Scientist: The target is large ribosomal subunit protein uL23 from Fervidicoccus, possibly just one domain of it: MSNSEQNLLYPIHTEKALYYIEKFNTIVFTVKRTATKHQIKEEFERRFGVRVEKVRTLITPKGEKRALIKIAPEFSAEEIATRVGLL

The starting design is an antibody Fv: VH: QVQLQQSGAELVKPGASVKLSCTPSGFGFTIATMQWVKQRPEQGLEWIGRINLVLEIEKYDPKFQGKATITADTSSNTAYLQLSSLTSEDTAVYYCASFNIRDKSGSSFQYWGQGTTVTVSS VL: DIEMTQSPSSLGVSVGEKVTMSCKSSQNLESKGKNKNYLAWYQQKPGQSPKLLIYWASDRASGVPDRFTGTGSGTDFTLTISSVKAEDLAVYYCQQHRSRFVTFGAGTKLELK

The two are predicted to dock like this:
């Protein structure tokens, strides 16, 4: 089961992150520092049953890795966020 | 081989409701959505809506809101289409369709059920 | 709402002829930065379910013969059959799947003379 290792840690619900959901169809997650964009995309697609268009990553000043996960336009980041309690 | 098996033909009276089913086989849990499509006799294809089989979130074409209700049983990945307050305009073949989210074809409808004929007659 | 307009509505041809048919969308179907168009073509033979022919506007689905070619980008798309066979009798539908609402064109019916 090591290939099912969880790289998606928890969603971010700041005002800026909620703006991304609404305006850019994008959900922000804190992810493992070692997670690649490919691993994040595959895990998100499997967990939420949607197609991911693009993943961008950044490192916060505290050293946490964040992923901006843009959902393909035929799916809704807002609907996912509502289901998981971000909205 | 991936197949979508639909429930059998329905002959129903105006004003009644009907519930159609679509069950995938050979897919496992990589199928994420189920789509429903209407085709009236000698007419084109109309998208009714879809459901995310993982999250149970549905989306409808606005002209089917109030007419169609899409649900799912996530343990069997079976999707259902319920049509209410049936009229002669609801006489059609109803297809389920889907895709594997990891296929090269993306979200194009790669898999189609055989269709269920619903006939509304007085 | 993305409207899909197909033309012609029907088309009579002889075996061996080249056929083209048009699909136009009311909005741009190309994804940003990926050069991918959210357009698919389906073939529906009499009494059968639709079958995926072309995805991403130009990629042939598995098992689709080389005589079927999809072209176009943005709002204007074409399906071409380079040498029609009798088995190609069908209605051909284009579909956009870029937005949260899926839309089919009205179809082009291919008939043999």

With the heavy chain (HC) and light chain (LC) each numbered sequentially, how does it sit?

Colleague: HC loops do most of the work, covering target Phe48, Gly49 and Phe75, with HC Lys59 forming a salt bridge to target Glu79. The LC meets target Pro73, Glu74 and Ser76. However plausible, all these structures and binding effects are computed, not measured.

Scientist: What happens with HC isoleucine 101 to phenylalanine and serine 107 to glutamate?

Colleague: Predicted affinity is much lower, and no reliable pose emerges. HC Ile101 lies against target Glu45, while HC Ser107 hydrogen-bonds to target Glu74. A glutamate there might repel that acid, though neither mutation is isolated.

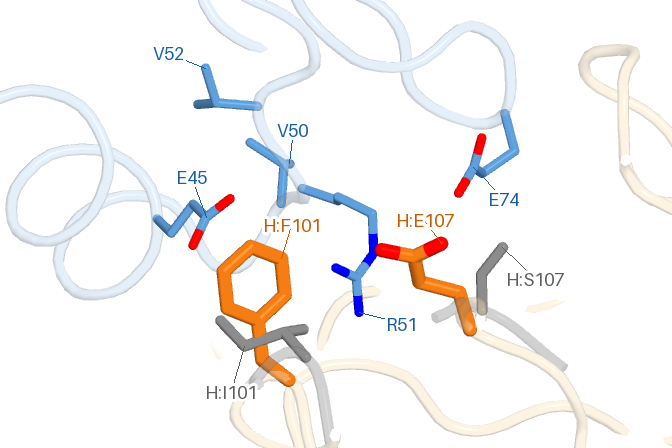
HC Phe101 and Glu107 overlaid near target Glu45, Arg51 and Glu74, with old side chains gray, new ones orange and target residues blue. Each close-up shows one of several predicted models, with close polar atoms joined by dashes; the text follows the consensus of the predictions, so the two can differ.

Scientist: And HC asparagine 100 to serine, arginine 102 to methionine and aspartate 103 to glutamate?

Colleague: This variant has lower predicted affinity and an uncertain placement. HC Asn100 and Asp103 only graze target Arg51, but HC Arg102 hydrogen-bonds to the target Glu42 backbone, which methionine's side chain cannot do.

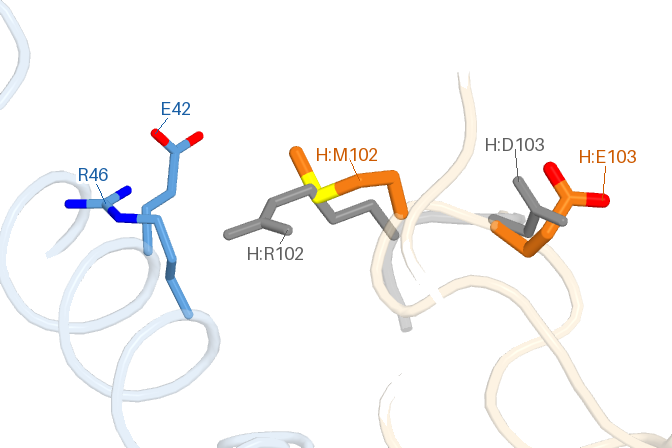
HC Met102 and Glu103 overlaid near target Glu42 and Arg46.

Scientist: How about HC arginine 102 to glutamate with LC arginine 100 to asparagine?

Colleague: Predicted affinity comes out lower, with no dependable pose. Glutamate could relieve repulsion from target Arg46, but cannot donate that hydrogen bond. LC Arg100's contact with target Ser76 may also suffer.

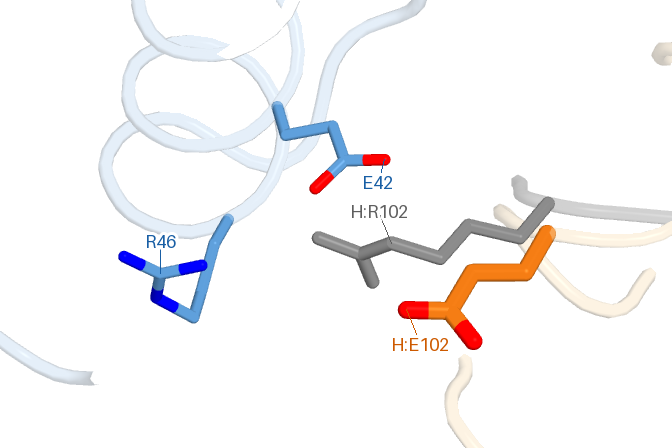
HC Glu102 overlaid near target Glu42 and Arg46.

Scientist: HC isoleucine 57 to tyrosine and glycine 106 to leucine?

Colleague: The pair lowers predicted affinity and leaves the pose unresolved. HC Ile57 rests against target Glu79 and Arg83, and HC Gly106 skims target Arg51. Either larger side chain might crowd the interface.

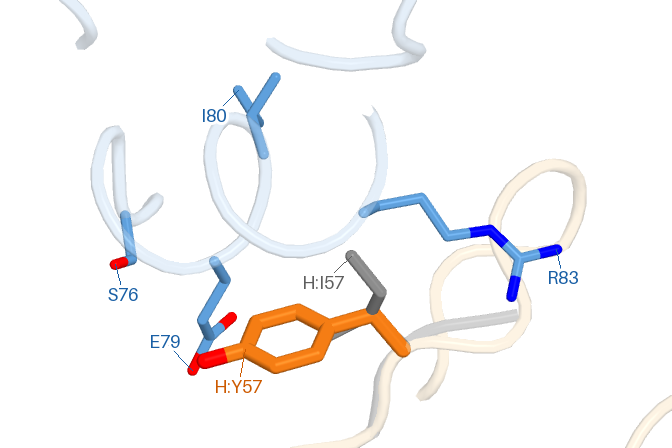
HC Tyr57 overlaid near target Glu79, Ile80 and Arg83.

Scientist: What about HC isoleucine 101 to serine and aspartate 103 to glutamate, plus LC arginine 100 to isoleucine?

Colleague: Lower predicted affinity, without a trustworthy pose. Serine offers less surface to target Glu45, and isoleucine may not reach target Ser76, but both explanations are inferences.

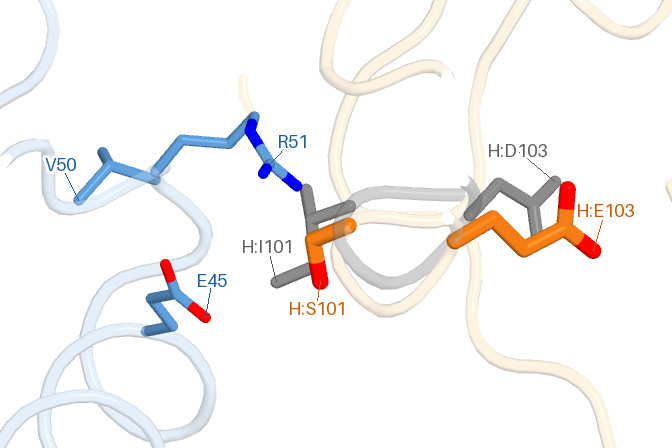
HC Ser101 and Glu103 with target Glu45, Val50 and Arg51.

Scientist: Take HC methionine 34 to isoleucine, glutamate 56 to glycine and aspartate 103 to serine.

Colleague: Predicted affinity is lower, and the placement is unclear. These residues have little or no target contact, so the interface doesn't explain it.

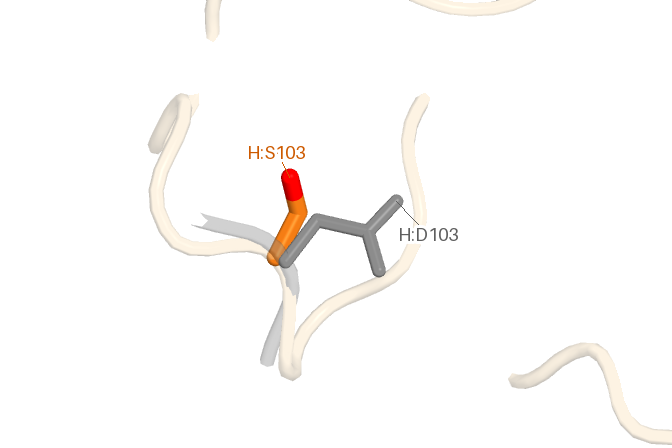
HC Ser103 overlaid, with no target residue close enough to draw.

Scientist: And LC glycine 33 to aspartate, lysine 34 to leucine and valine 102 to leucine?

Colleague: Predicted affinity is much higher, so this becomes the parent sequence. Where glycine had no lasting contact, LC Asp33 forms salt bridges with target Lys54 and Lys70, despite nearby target Glu53. LC Leu34 settles against Glu53, which lysine only brushed, and LC Tyr38 gains a hydrogen bond to it. LC Leu102 just reaches target Glu74, which loses its backbone bond to LC Arg98 and its packing with HC Ser107. The charge pairing plausibly helps, but the three mutations share the credit.

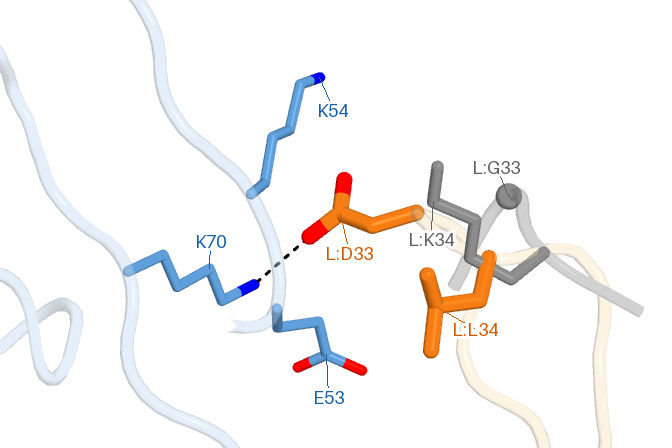
LC Asp33 and Leu34 with target Glu53, Lys54 and Lys70.

Scientist: From there, HC leucine 55 to phenylalanine, with LC aspartate 33 to serine and arginine 100 to alanine?

Colleague: That gives lower predicted affinity. HC Phe55 still meets target Phe48, trading target Ile80 for Arg83 and Val84. LC Ser33 hydrogen-bonds to target Glu53 but forfeits both salt bridges, and LC Ala100 loses arginine's bond to target Asn25. Those polar losses may be the cost.

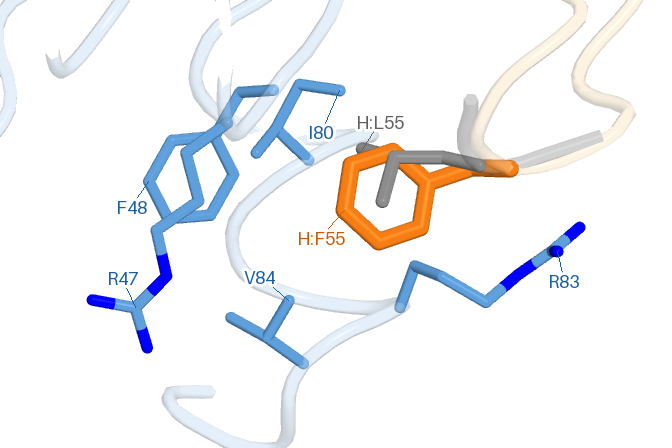
HC Phe55 with target Phe48, Ile80, Arg83 and Val84.

Scientist: LC tyrosine 38 to phenylalanine, histidine 97 to lysine and arginine 100 to proline?

Colleague: Predicted affinity drops sharply, with no credible pose. Phenylalanine lacks the hydroxyl that bonds to target Glu53, and proline could distort the loop beside target Glu74 and Ser76. LC His97 has only marginal contact.

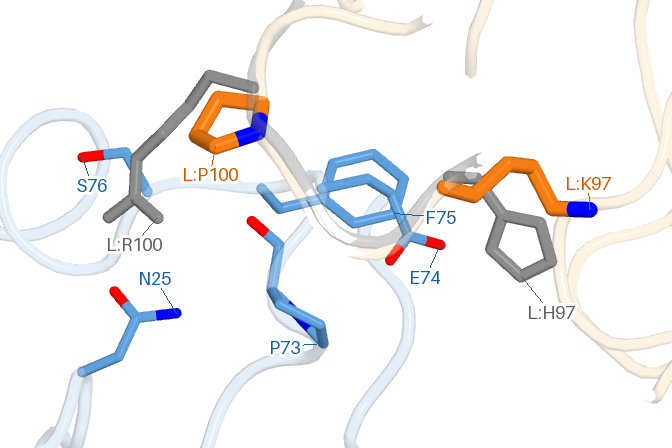
LC Pro100 and Lys97 with target Asn25, Pro73, Glu74 and Ser76.

Scientist: How do HC isoleucine 57 to tryptophan and LC serine 31 to glycine fare?

Colleague: Their predicted affinity is far lower, and the pose is unsettled. Tryptophan may be too bulky against target Glu79, Ile80 and Arg83, while glycine removes a hydroxyl from a residue that hydrogen-bonds to target Glu53.

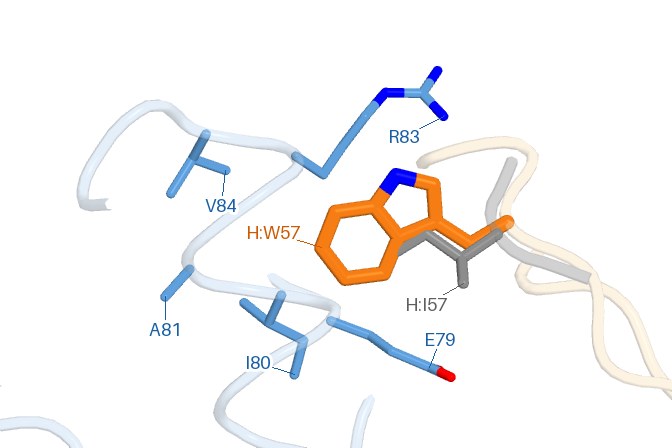
HC Trp57 overlaid near target Glu79, Ile80 and Arg83.

Scientist: HC phenylalanine 99 to histidine with LC aspartate 33 to phenylalanine?

Colleague: Much lower predicted affinity, and no clear placement. Histidine is a more polar partner for target Phe75, and phenylalanine cannot pair electrostatically with the target lysines as aspartate does. Either could matter.

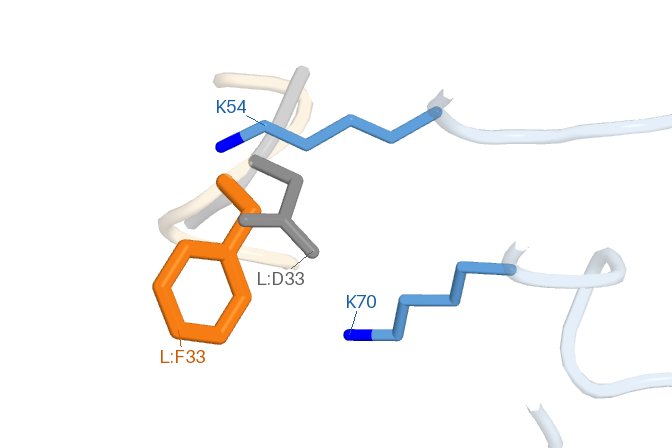
LC Phe33 overlaid near target Lys54 and Lys70.

Scientist: What of HC isoleucine 57 to arginine and arginine 102 to leucine, plus LC leucine 34 to proline?

Colleague: The variant is far lower in predicted affinity and lacks a reliable pose. HC Arg102 has salt bridges to target Glu42 and Glu45 in this parent sequence, which leucine cannot make. HC Arg57 might repel target Arg83, and LC Pro34 might bend the loop at target Glu53.

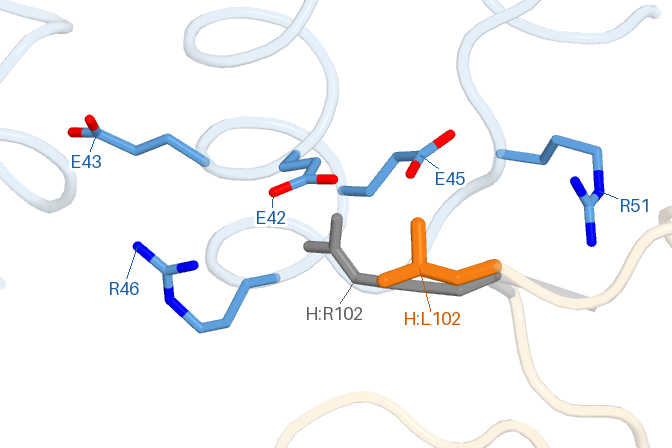
HC Leu102 overlaid near target Glu42, Glu45 and Arg46.

Scientist: LC serine 99 to threonine and leucine 102 to glycine?

Colleague: Predicted affinity is lower. LC Thr99 skims target Pro73 and Glu74 as serine does, and LC Gly102 loses a faint touch on Glu74. Such small contact changes explain little.

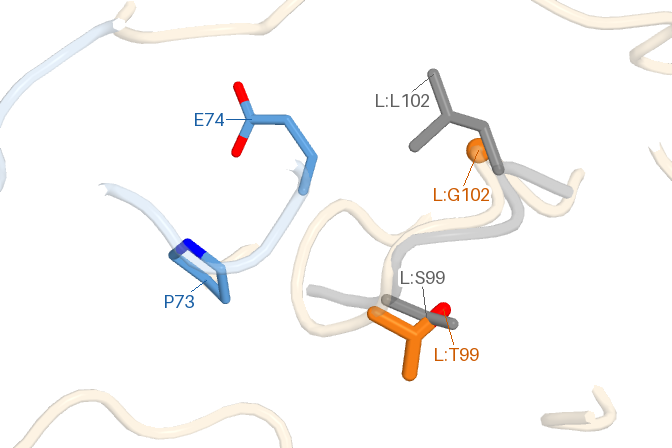
LC Thr99 and Gly102 with target Pro73 and Glu74.

Scientist: And LC serine 31 to phenylalanine with aspartate 33 to glutamate?

Colleague: Together they leave predicted affinity much lower. LC Phe31 leans on target Lys70 instead of hydrogen-bonding to target Glu53. LC Glu33 bridges only to target Lys54, and LC Leu34 no longer packs against Glu53. Keeping the charge is apparently not enough here.

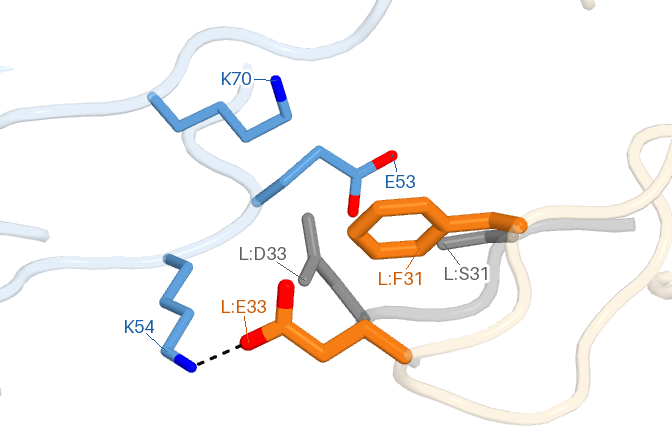
LC Glu33 and Phe31 with target Glu53, Lys54 and Lys70.

Scientist: HC arginine 50 to tyrosine and arginine 102 to glutamine, with LC aspartate 33 to tyrosine?

Colleague: Predicted affinity falls steeply, and no pose is convincing. The mutations remove the charges behind salt bridges at both HC 102 and LC 33, and may break HC Arg50's hydrogen bond to the target Glu74 backbone.

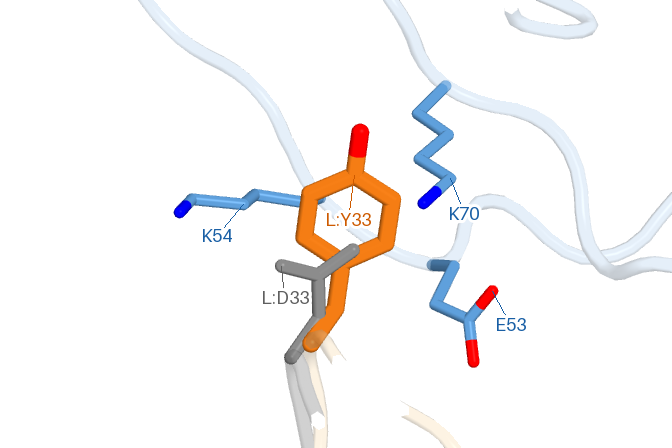
LC Tyr33 overlaid near target Glu53, Lys54 and Lys70.

Scientist: What about HC glutamate 56 to leucine and isoleucine 101 to phenylalanine?

Colleague: Predicted affinity is higher, making this the parent sequence. HC Leu56 keeps the backbone bond to target Arg83. HC Phe101 retains isoleucine's contacts and spreads over target Gly49, Val50 and Arg51. HC Arg50 gains packing against target Phe75, and HC Phe99 against target Arg51. The broad ring may help, though it isn't isolated. Its earlier pairing with HC Glu107, on a different parent sequence, shows how a mutation's company can obscure its effect.

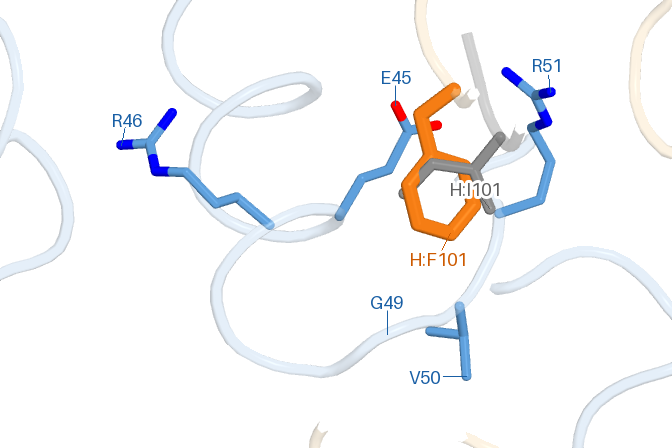
HC Phe101 with target Glu45, Gly49, Val50 and Arg51.

Scientist: HC threonine 33 to methionine and arginine 50 to isoleucine, plus LC serine 99 to arginine?

Colleague: This one has much lower predicted affinity. HC Met33 packs more extensively than threonine, and several HC residues gather around target Phe75, while LC Arg99 remains peripheral. But HC Ile50 loses the bond to target Glu74, and HC Asn100 and Phe101 lose their backbone bonds to target Arg51. The extra packing seemingly cannot replace them.

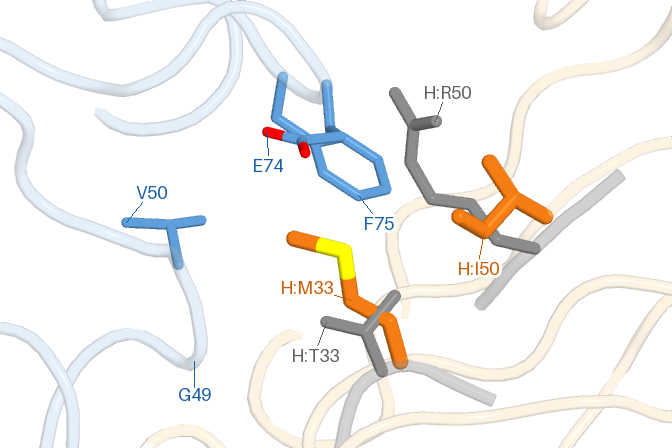
HC Met33 and Ile50 with target Val50, Glu74 and Phe75.

Scientist: Which design is best overall?

Colleague: The one carrying HC Leu56 and Phe101 with LC Asp33, Leu34 and Leu102. Its predicted affinity is much higher than the starting design's, and its modelled interface is moderately confident: VH: QVQLQQSGAELVKPGASVKLSCTPSGFGFTIATMQWVKQRPEQGLEWIGRINLVLLIEKYDPKFQGKATITADTSSNTAYLQLSSLTSEDTAVYYCASFNFRDKSGSSFQYWGQGTTVTVSS VL: DIEMTQSPSSLGVSVGEKVTMSCKSSQNLESKDLNKNYLAWYQQKPGQSPKLLIYWASDRASGVPDRFTGTGSGTDFTLTISSVKAEDLAVYYCQQHRSRFLTFGAGTKLELK

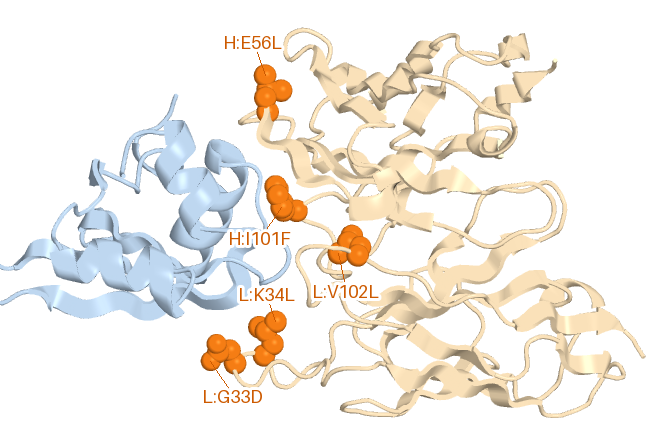
The final complex, target pale blue and binder pale orange, with mutated side chains as orange spheres.

Scientist: So what does this target want from a binder?

Colleague: The predictions favor aspartate at LC 33 facing target Lys54 and Lys70, with LC Ser31 and Tyr38 hydrogen-bonding to target Glu53 and LC Leu34 resting against it. They favor aliphatic side chains at HC 54, 55 and 57 along target Phe48 and the helix bearing Ile80, with HC Lys59 opposite target Glu79. A large hydrophobic residue suits HC 101, whose loop makes backbone bonds to target Arg51, while HC Arg50 and Ser107 hold target Glu74.

They disfavor variants that replace LC Asp33, enlarge HC 57, put an acid at HC 107, introduce proline into these LC loops, or remove arginine from HC 50, HC 102 or LC 100. Every variant combines mutations, so each single-position preference remains an inference.